Binder variants against an SH3b domain-containing protein

The target was an SH3b domain-containing protein from Alphaproteobacteria.

Target sequence: MRLWIALILLTAAPVAAEELADGRSGLAVPRFVSIKPSKAYLRTGPGDQYPIAWEYVRAGLPVEVIKEWGIWRQLRDSDGTIGWMNKNLLTGERHAIVTRNIRTLYEGPDLQARPVWRIEPGAIVSVTLCEAAWCRITRDGKGGYIPRNQLWGVYPTESIAD

Starting binder: MEYIPSDFALKAPVLVVSKEEFEKIVEKAKKGELELVNSVPVDGKYVVTLFFRPKNRFGFSEKVEKELLEELK

Folding the sequences together gives this model.
């Protein structure tokens, strides 16, 4: 009984401060984030000493944080590539990639709604809303609703509010 | 109905190559088989970023990339 009381006190205050001070986010893992700059290196390990394997070349590219180590994030991309990136290159702004086939965007979250755009697989889009089976996405002033299962960058059951 | 295009090629490999390997990469870039996005000489070698153009806007050829990497070994 006495040992678990002491552990509770230690986790309440100093653990939270140390997590923030060590560069970890305190946010959910896994989670989707986006690459902030137009060019960002993906490294083989959590540090500038580790070799660079890839360079991402699209600002706003969605990636999944699957682990944190200090200021470093282990990422998984839409191709299944895993590597490490400094947190300073990431933003919490939400994006997704259209998957597999040419897709249709609708005026509303309903297959009977008016179709407004066709969109190619591999297009990067901003996600402004996800509710139930639908997300609202935008790119270059064009937007509409798309089934969430046609996107990479959103979880099956998560809600995203604007 | 208008249509929103793909973002082709989302990432490019970064390689550390010899001067000889770098010269081969430059020749392939001249032929349009790849794009040399960046190169930095470091300690007698080159750190290069490559970009493989898809043959059409819906495709990306991993085969061409693998063939280049194998050729450079």
């Amino acid at each position: 009984m006495r040992l678990w009381i002491a552990l509770i006190l230690l986790t309440a205050a100093p653990v939270a401060a140390e997590e923030l001070a060590d560069g970890r986010s305190g946010l959910a893992v896994p989670r989707f984030v986006s690459i902030k700059p137009s060019k960002a290196y993906l490294r083989t390990g959590p540090g500038d000493q580790y070799p660079i394997a890839w360079e991402y070349v699209r600002a706003g590219l969605p990636v999944e944080v699957i682990k944190e180590w200090g200021i470093w994030r282990q990422l998984r991309d839409s191709d299944g590539t895993i590597g490490w990136m400094n947190k300073n290159l990431l933003t919490g702004e939400r994006h997704a990639i259209v998957t597999r086939n040419i897709r249709t965007l609708y005026e509303g979250p309903d297959l009977q709604a008016r179709p407004v755009w066709r969109i190619e697989p591999g297009a990067i889009v901003s996600v402004t809303l996800c509710e139930a089976a639908w997300c609202r996405i935008t790119r270059d002033g064009k937007g509409g609703y798309i089934p969430r299962n046609q996107l990479w960058g959103v979880y099956p059951t998560e809600s995203i509010a604007d | 109905m208008e249509y929103i295009p793909s973002d082709f090629a989302l990432k490019a490999p970064v390689l550390v190559v010899s001067k000889e390997e770098f010269e081969k990469i430059v020749e392939k870039a001249k032929k349009g088989e790849l794009e040399l996005v960046n190169s930095v000489p470091v300690d007698g070698k080159y750190v290069v970023t490559l970009f493989f153009r898809p043959k059409n806007r819906f495709g990306f050829s991993e085969k061409v990339e693998k063939e280049l990497l194998e050729e450079l070994k």

All structures and effects on binding described here came from computer prediction, and none from laboratory measurement.

Trial 1. The p.Ser6His change was predicted to leave the starting binder's affinity about the same. In the binder's opening loop, Ser6 had hydrogen-bonded to target Glu120 and the backbone of Pro121. Histidine lost the Pro121 bond but added one to Glu120 and rested against target Gly122, apparently an even trade. The starting binder remained the working design.

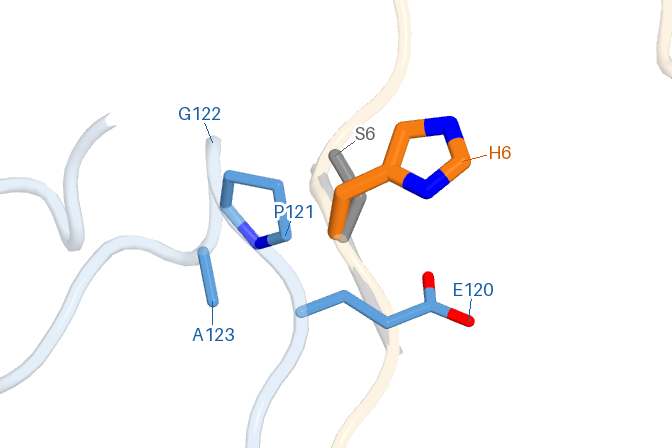
The p.Ser6His change, with the old side chain in gray, the new one in orange, and target Glu120, Pro121, Gly122 and Ala123 in blue. Here and below, any dashes link polar atoms that lie close in one sampled model; the text goes by what most predictions agree on, which may be fewer bonds.

Trial 2. With p.Phe58Arg, the binder was expected to be neither tighter nor looser than the working design. Neither side chain made lasting contact with the target from this loop position, which probably explained the tolerance. Phe58 stayed.

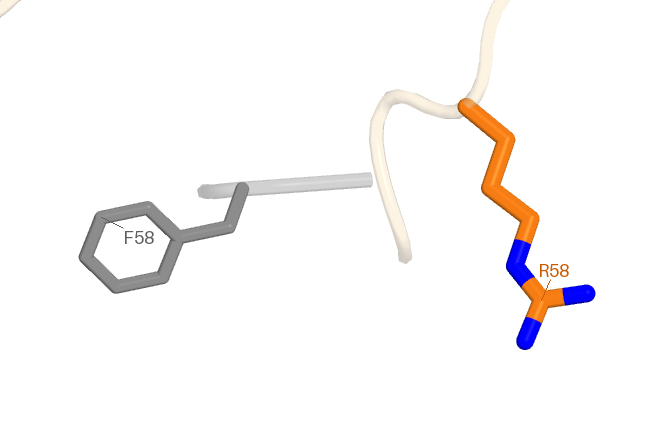
The p.Phe58Arg change, with the old binder laid onto the new pose and no target residue near enough to draw.

Trial 3. Per the model, binding moved downward after p.Val14Gln. On the binder's first strand, Val14 had nestled against target Ile52, Trp54 and Glu55 and paired its backbone with Ala53. The variant could not be placed reliably, so it was only an inference that a longer, polar side chain suited this largely nonpolar patch poorly. Valine was kept.

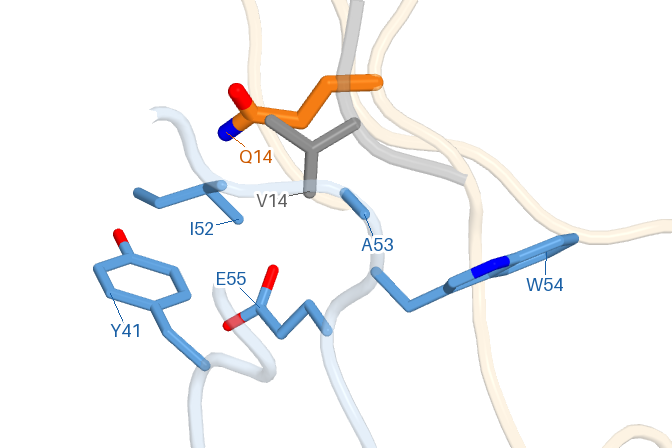
The p.Val14Gln change beside target Tyr41, Ile52, Ala53, Trp54 and Glu55.

Trial 4. With p.Val37Ala, the modelled binder held the target about as firmly. Val37, on the second strand, had only grazed target Lys39, so there may have been little to lose. The variant's placement was uncertain, however, and the change was set aside.

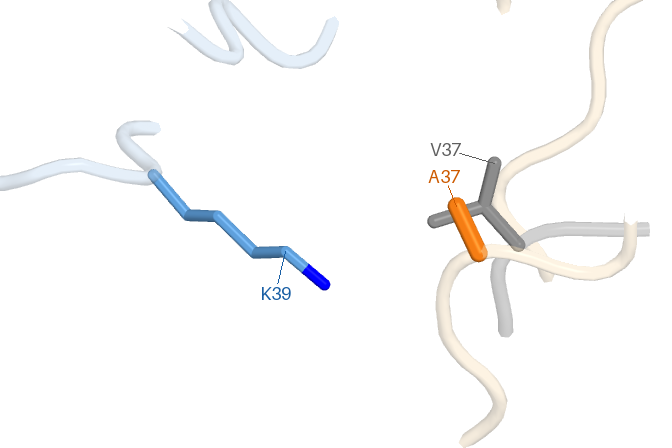
The p.Val37Ala change near target Lys39.

Trial 5. Once p.Pro13Ile and p.Glu65Lys were swapped in together, the predicted binding ended up far stronger. On the first strand, Ile13 lay against target Trp54, as proline had. On the second helix, Glu65 had hardly reached that tryptophan, whereas Lys65 leaned on it and hydrogen-bonded to the backbone of target Ala53. Binder Asp7 also gained a salt bridge to target Arg58. Isoleucine generally suits a strand better than proline, and lysine can donate a hydrogen bond to a backbone carbonyl, so either change could have helped. Both entered the working design.

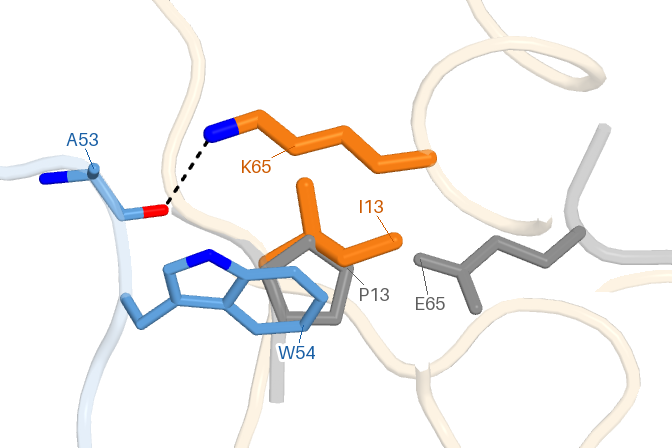
The p.Pro13Ile and p.Glu65Lys changes with target Ala53 and Trp54.

Trial 6. Placed in the new working design, p.Lys65Pro seemed highly unfavorable to computed binding. The lysine's contacts with target Ala53 and Trp54 vanished, as did a hydrogen bond from binder Glu62 to Trp54. Proline may also have disturbed the helix, so the loss did not show how much lysine alone had contributed. Lys65 was retained.

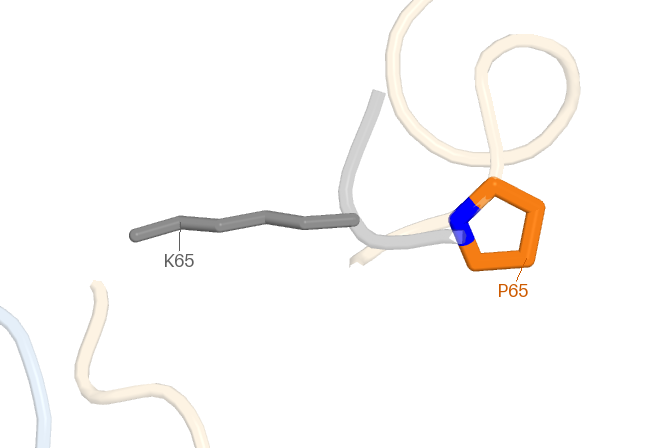
The p.Lys65Pro change, with the old binder overlaid on the new pose and no target residue within drawing range.

Trial 7. The p.Lys11Met substitution sharply reduced predicted affinity. From the first strand, Lys11 had lain against target Trp54 and Tyr56, formed salt bridges with Asp77 and Asp79, and hydrogen-bonded to Thr81. Methionine kept none of these, and the binder shifted, losing the backbone bond between its Leu10 and target Val57. A long side chain without the charge was apparently not enough, and the change was dropped.

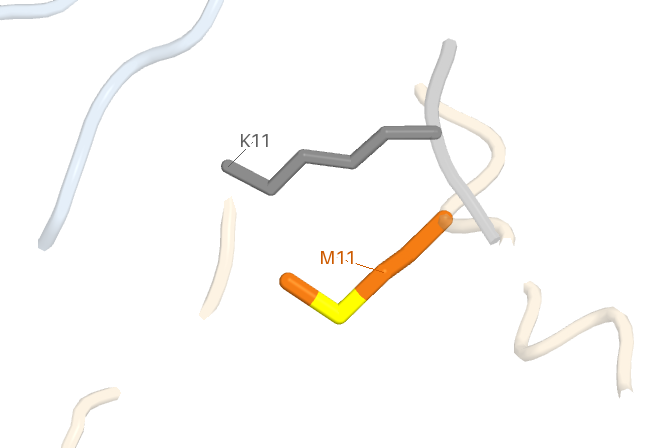
The p.Lys11Met change, with the old binder laid onto the new pose and no target residue close enough to show.

Trial 8. Next, p.Lys11Ile likely made the binder much looser, according to the prediction. Isoleucine found no stable contact, and the binder again shifted. This branched, nonpolar residue could no more pair with the target's aspartates than methionine could, which again pointed to charge. Lys11 stayed.

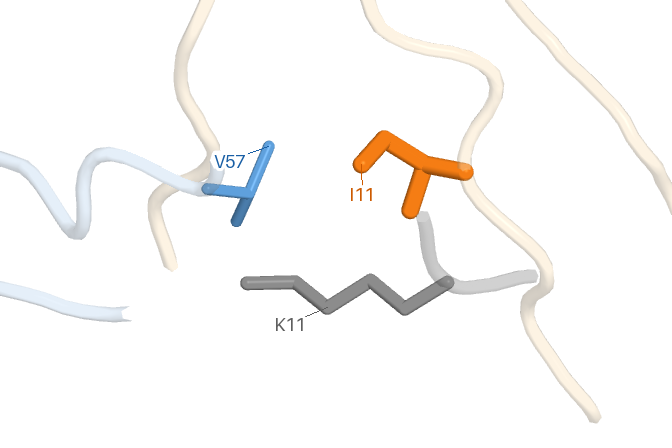
The p.Lys11Ile change and target Val57, with the old binder laid onto the new pose.

Trial 9. After p.Val47Arg, modelled binding moved upward. Val47, on the third strand, had made no consistent contact, but arginine reached target Ile52. Since that partner is nonpolar, the benefit plausibly came from arginine's length more than its charge. Binder Tyr3 also regained a contact with target Glu120. Arg47 joined the working design.

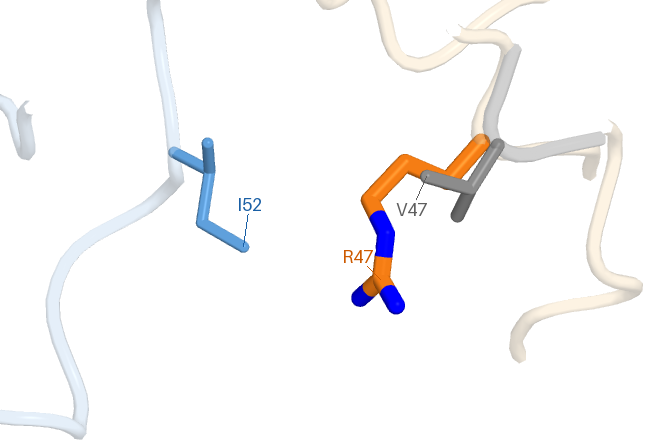
The p.Val47Arg change next to target Ile52.

Trial 10. With p.Met1Val and p.Ala9Phe, the binder was predicted to hold the target just about as firmly. At the start of the opening loop, valine kept methionine's contacts with target Trp117 and Arg118 but lost Pro115 and Val116. Binder Ala9 had merely brushed target Val57, and phenylalanine found no steady partner. The separate effects were unknown, and neither change was carried forward.

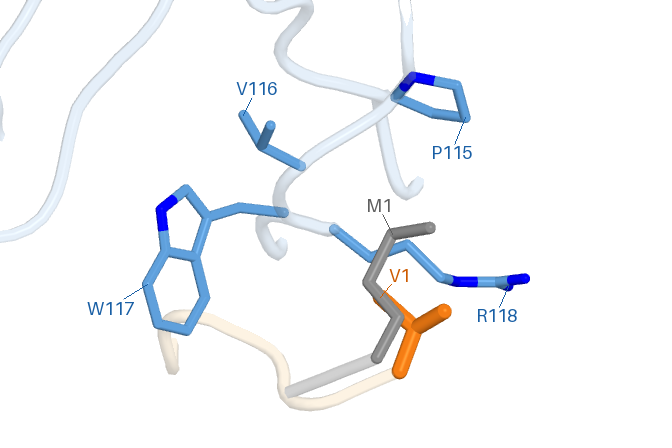
The p.Met1Val change with target Pro115, Val116, Trp117 and Arg118.

Trial 11. When p.Phe58Arg was swapped into the current working design, computed binding ended up much the same. By now binder Phe58 rested on target Ile97 and Gly122, whereas arginine only skimmed Pro121. The ring's contacts therefore seemed dispensable, though the working design stayed as it was.

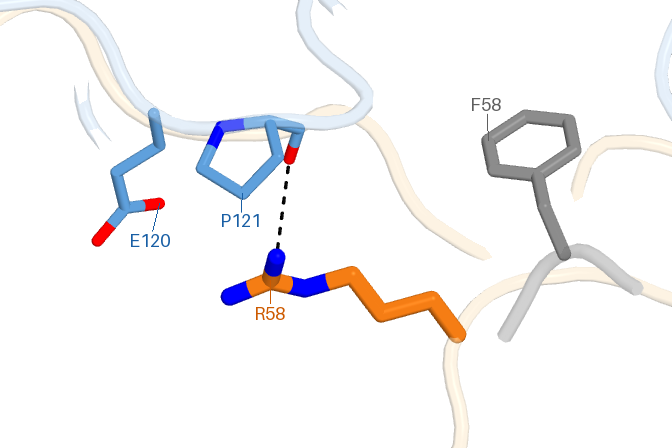
The p.Phe58Arg change near target Glu120 and Pro121, with the old binder laid onto the new pose.

Trial 12. In the model, p.Lys11Arg appeared unfavorable to binding. Arginine kept all of lysine's partners, including the salt bridges to target Asp77 and Asp79. Elsewhere, binder Leu10 lost touch with target Arg58, while binder Ala9 and Phe60 gained contacts. These exchanges did not clearly explain the decline, although arginine's broader tip may have fitted less comfortably. Lysine was kept.

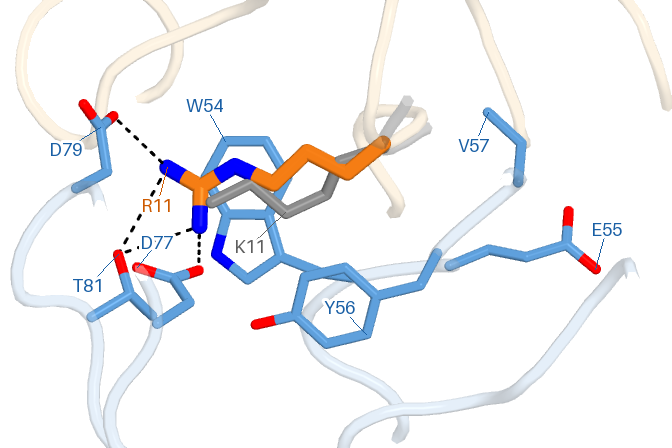
The p.Lys11Arg change among target Trp54, Tyr56, Asp77, Asp79 and Thr81.

Trial 13. The p.Lys11Met substitution, repeated with Arg47 present in the binder, again greatly reduced predicted affinity. The lysine's aromatic and acidic partners were lost, the binder moved, and its Ser6 no longer bonded to target Pro121. Arg47 evidently could not compensate, and the change was discarded.

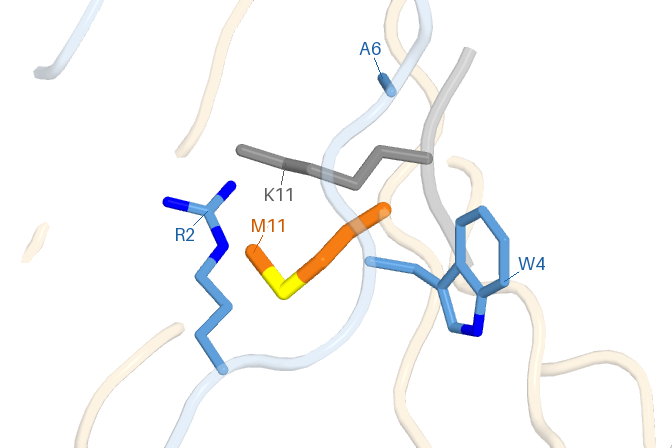
The p.Lys11Met change with target Arg2, Trp4 and Ala6, the old binder being laid onto the new pose.

Trial 14. Together, p.Leu10Asp and p.Ala12Trp were expected to make a far looser binder. Leu10, in the opening loop, had sat against target Arg58, Leu61 and Ile124 and bonded to the backbone of Val57. Ala12, on the binder's first strand, had paired with the backbone of target Glu55. No dependable arrangement emerged for the variant. A charge in a greasy site, a bulky ring crowding the paired backbones, or both could have been responsible. Neither change was kept.

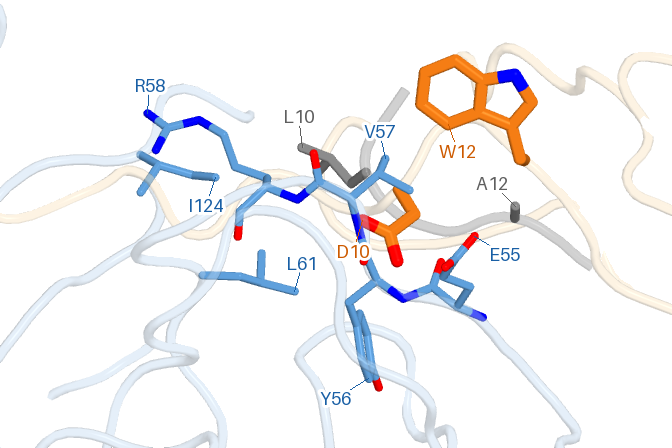
The p.Leu10Asp and p.Ala12Trp variant laid onto the earlier pose, with target Glu55, Tyr56, Val57, Arg58, Leu61 and Ile124.

Trial 15. After p.Glu2Gln and p.Phe58Tyr, computed binding moved neither up nor down. Binder Gln2 preserved the contact with target Trp117 and the backbone bond to Arg118, neither of which required a negative charge. Binder Tyr58 still met target Gly122 but no longer Ile97. The working design was unchanged.

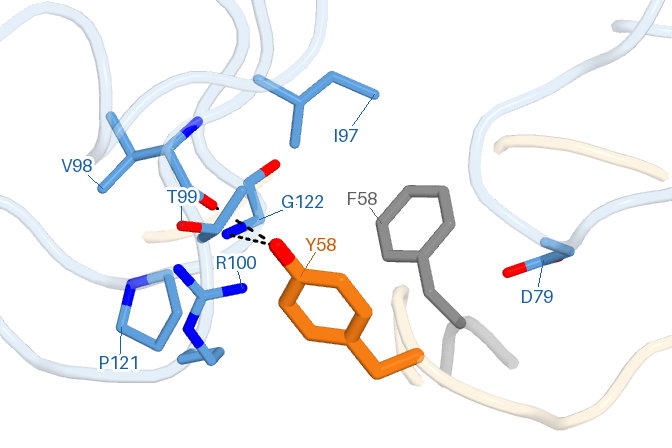
The p.Phe58Tyr change with surrounding target residues, including Ile97, Pro121 and Gly122.

Trial 16. With p.Asp7Ser, the modelled binder held the target more firmly. In the opening loop, Asp7 had formed salt bridges with target Arg58 and Arg139. Serine replaced them with hydrogen bonds, reaching Arg58 through its own backbone, and kept the links to target Gly122 and Ile124. Binder Phe8 settled against Gly122, and binder Ala9 gained a backbone bond to Arg58. A smaller, neutral residue perhaps let the loop seat better, despite some lost contacts elsewhere. Ser7 was carried forward.

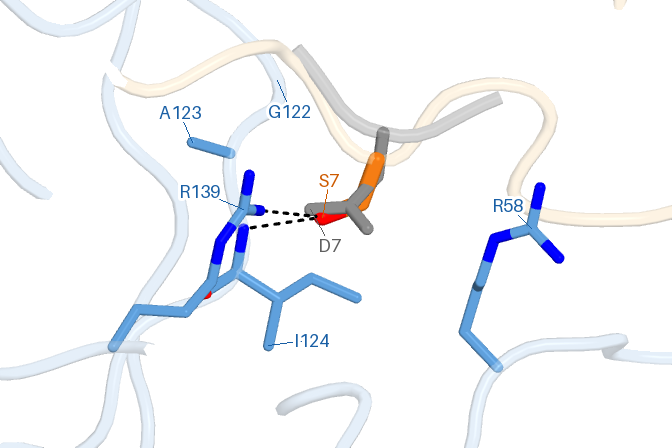
The p.Asp7Ser change with target Arg58, Gly122, Ala123, Ile124 and Arg139.

The best design overall combined p.Asp7Ser, p.Pro13Ile, p.Val47Arg and p.Glu65Lys. It was predicted to bind far better than the starting binder, with a confidently modelled interface.

Final binder: MEYIPSSFALKAIVLVVSKEEFEKIVEKAKKGELELVNSVPVDGKYRVTLFFRPKNRFGFSEKVKKELLEELK

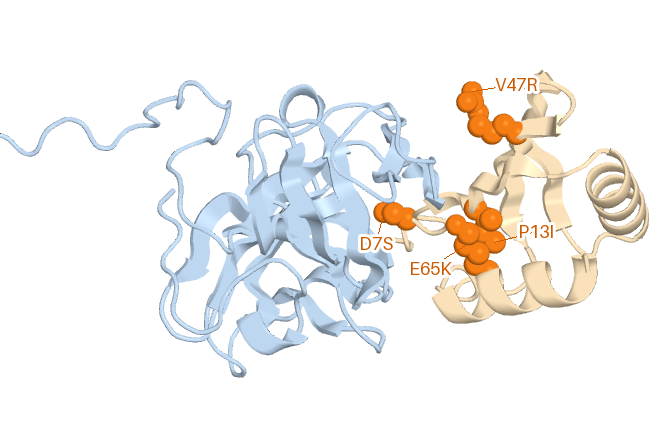
The whole final complex, with the target in pale blue, the binder in pale orange, and side chains that differ from the start as orange spheres.

The predictions favored a binder whose opening loop and first strand made backbone hydrogen bonds along two target stretches, Arg118 to Gly122 and Ala53 to Val57. The clearest side-chain requirement was lysine at binder position 11, lying against target Trp54 and Tyr56 and pairing with Asp77 and Asp79. Around it, they favored nonpolar Val14, along with nonpolar Leu10 and small Ala12, which were tested only as a pair. They also preferred a small, polar serine at binder position 7, a long arginine at 47 reaching target Ile52, and the combination of Ile13 and Lys65 against target Trp54.

The binder changes tried at positions 1, 2, 6, 9, 37 and 58 made little predicted difference. The predictions argued against uncharged residues at 11 and, less strongly, arginine there, as well as glutamine at 14, proline in the helix at 65, and aspartate at 10 combined with tryptophan at 12.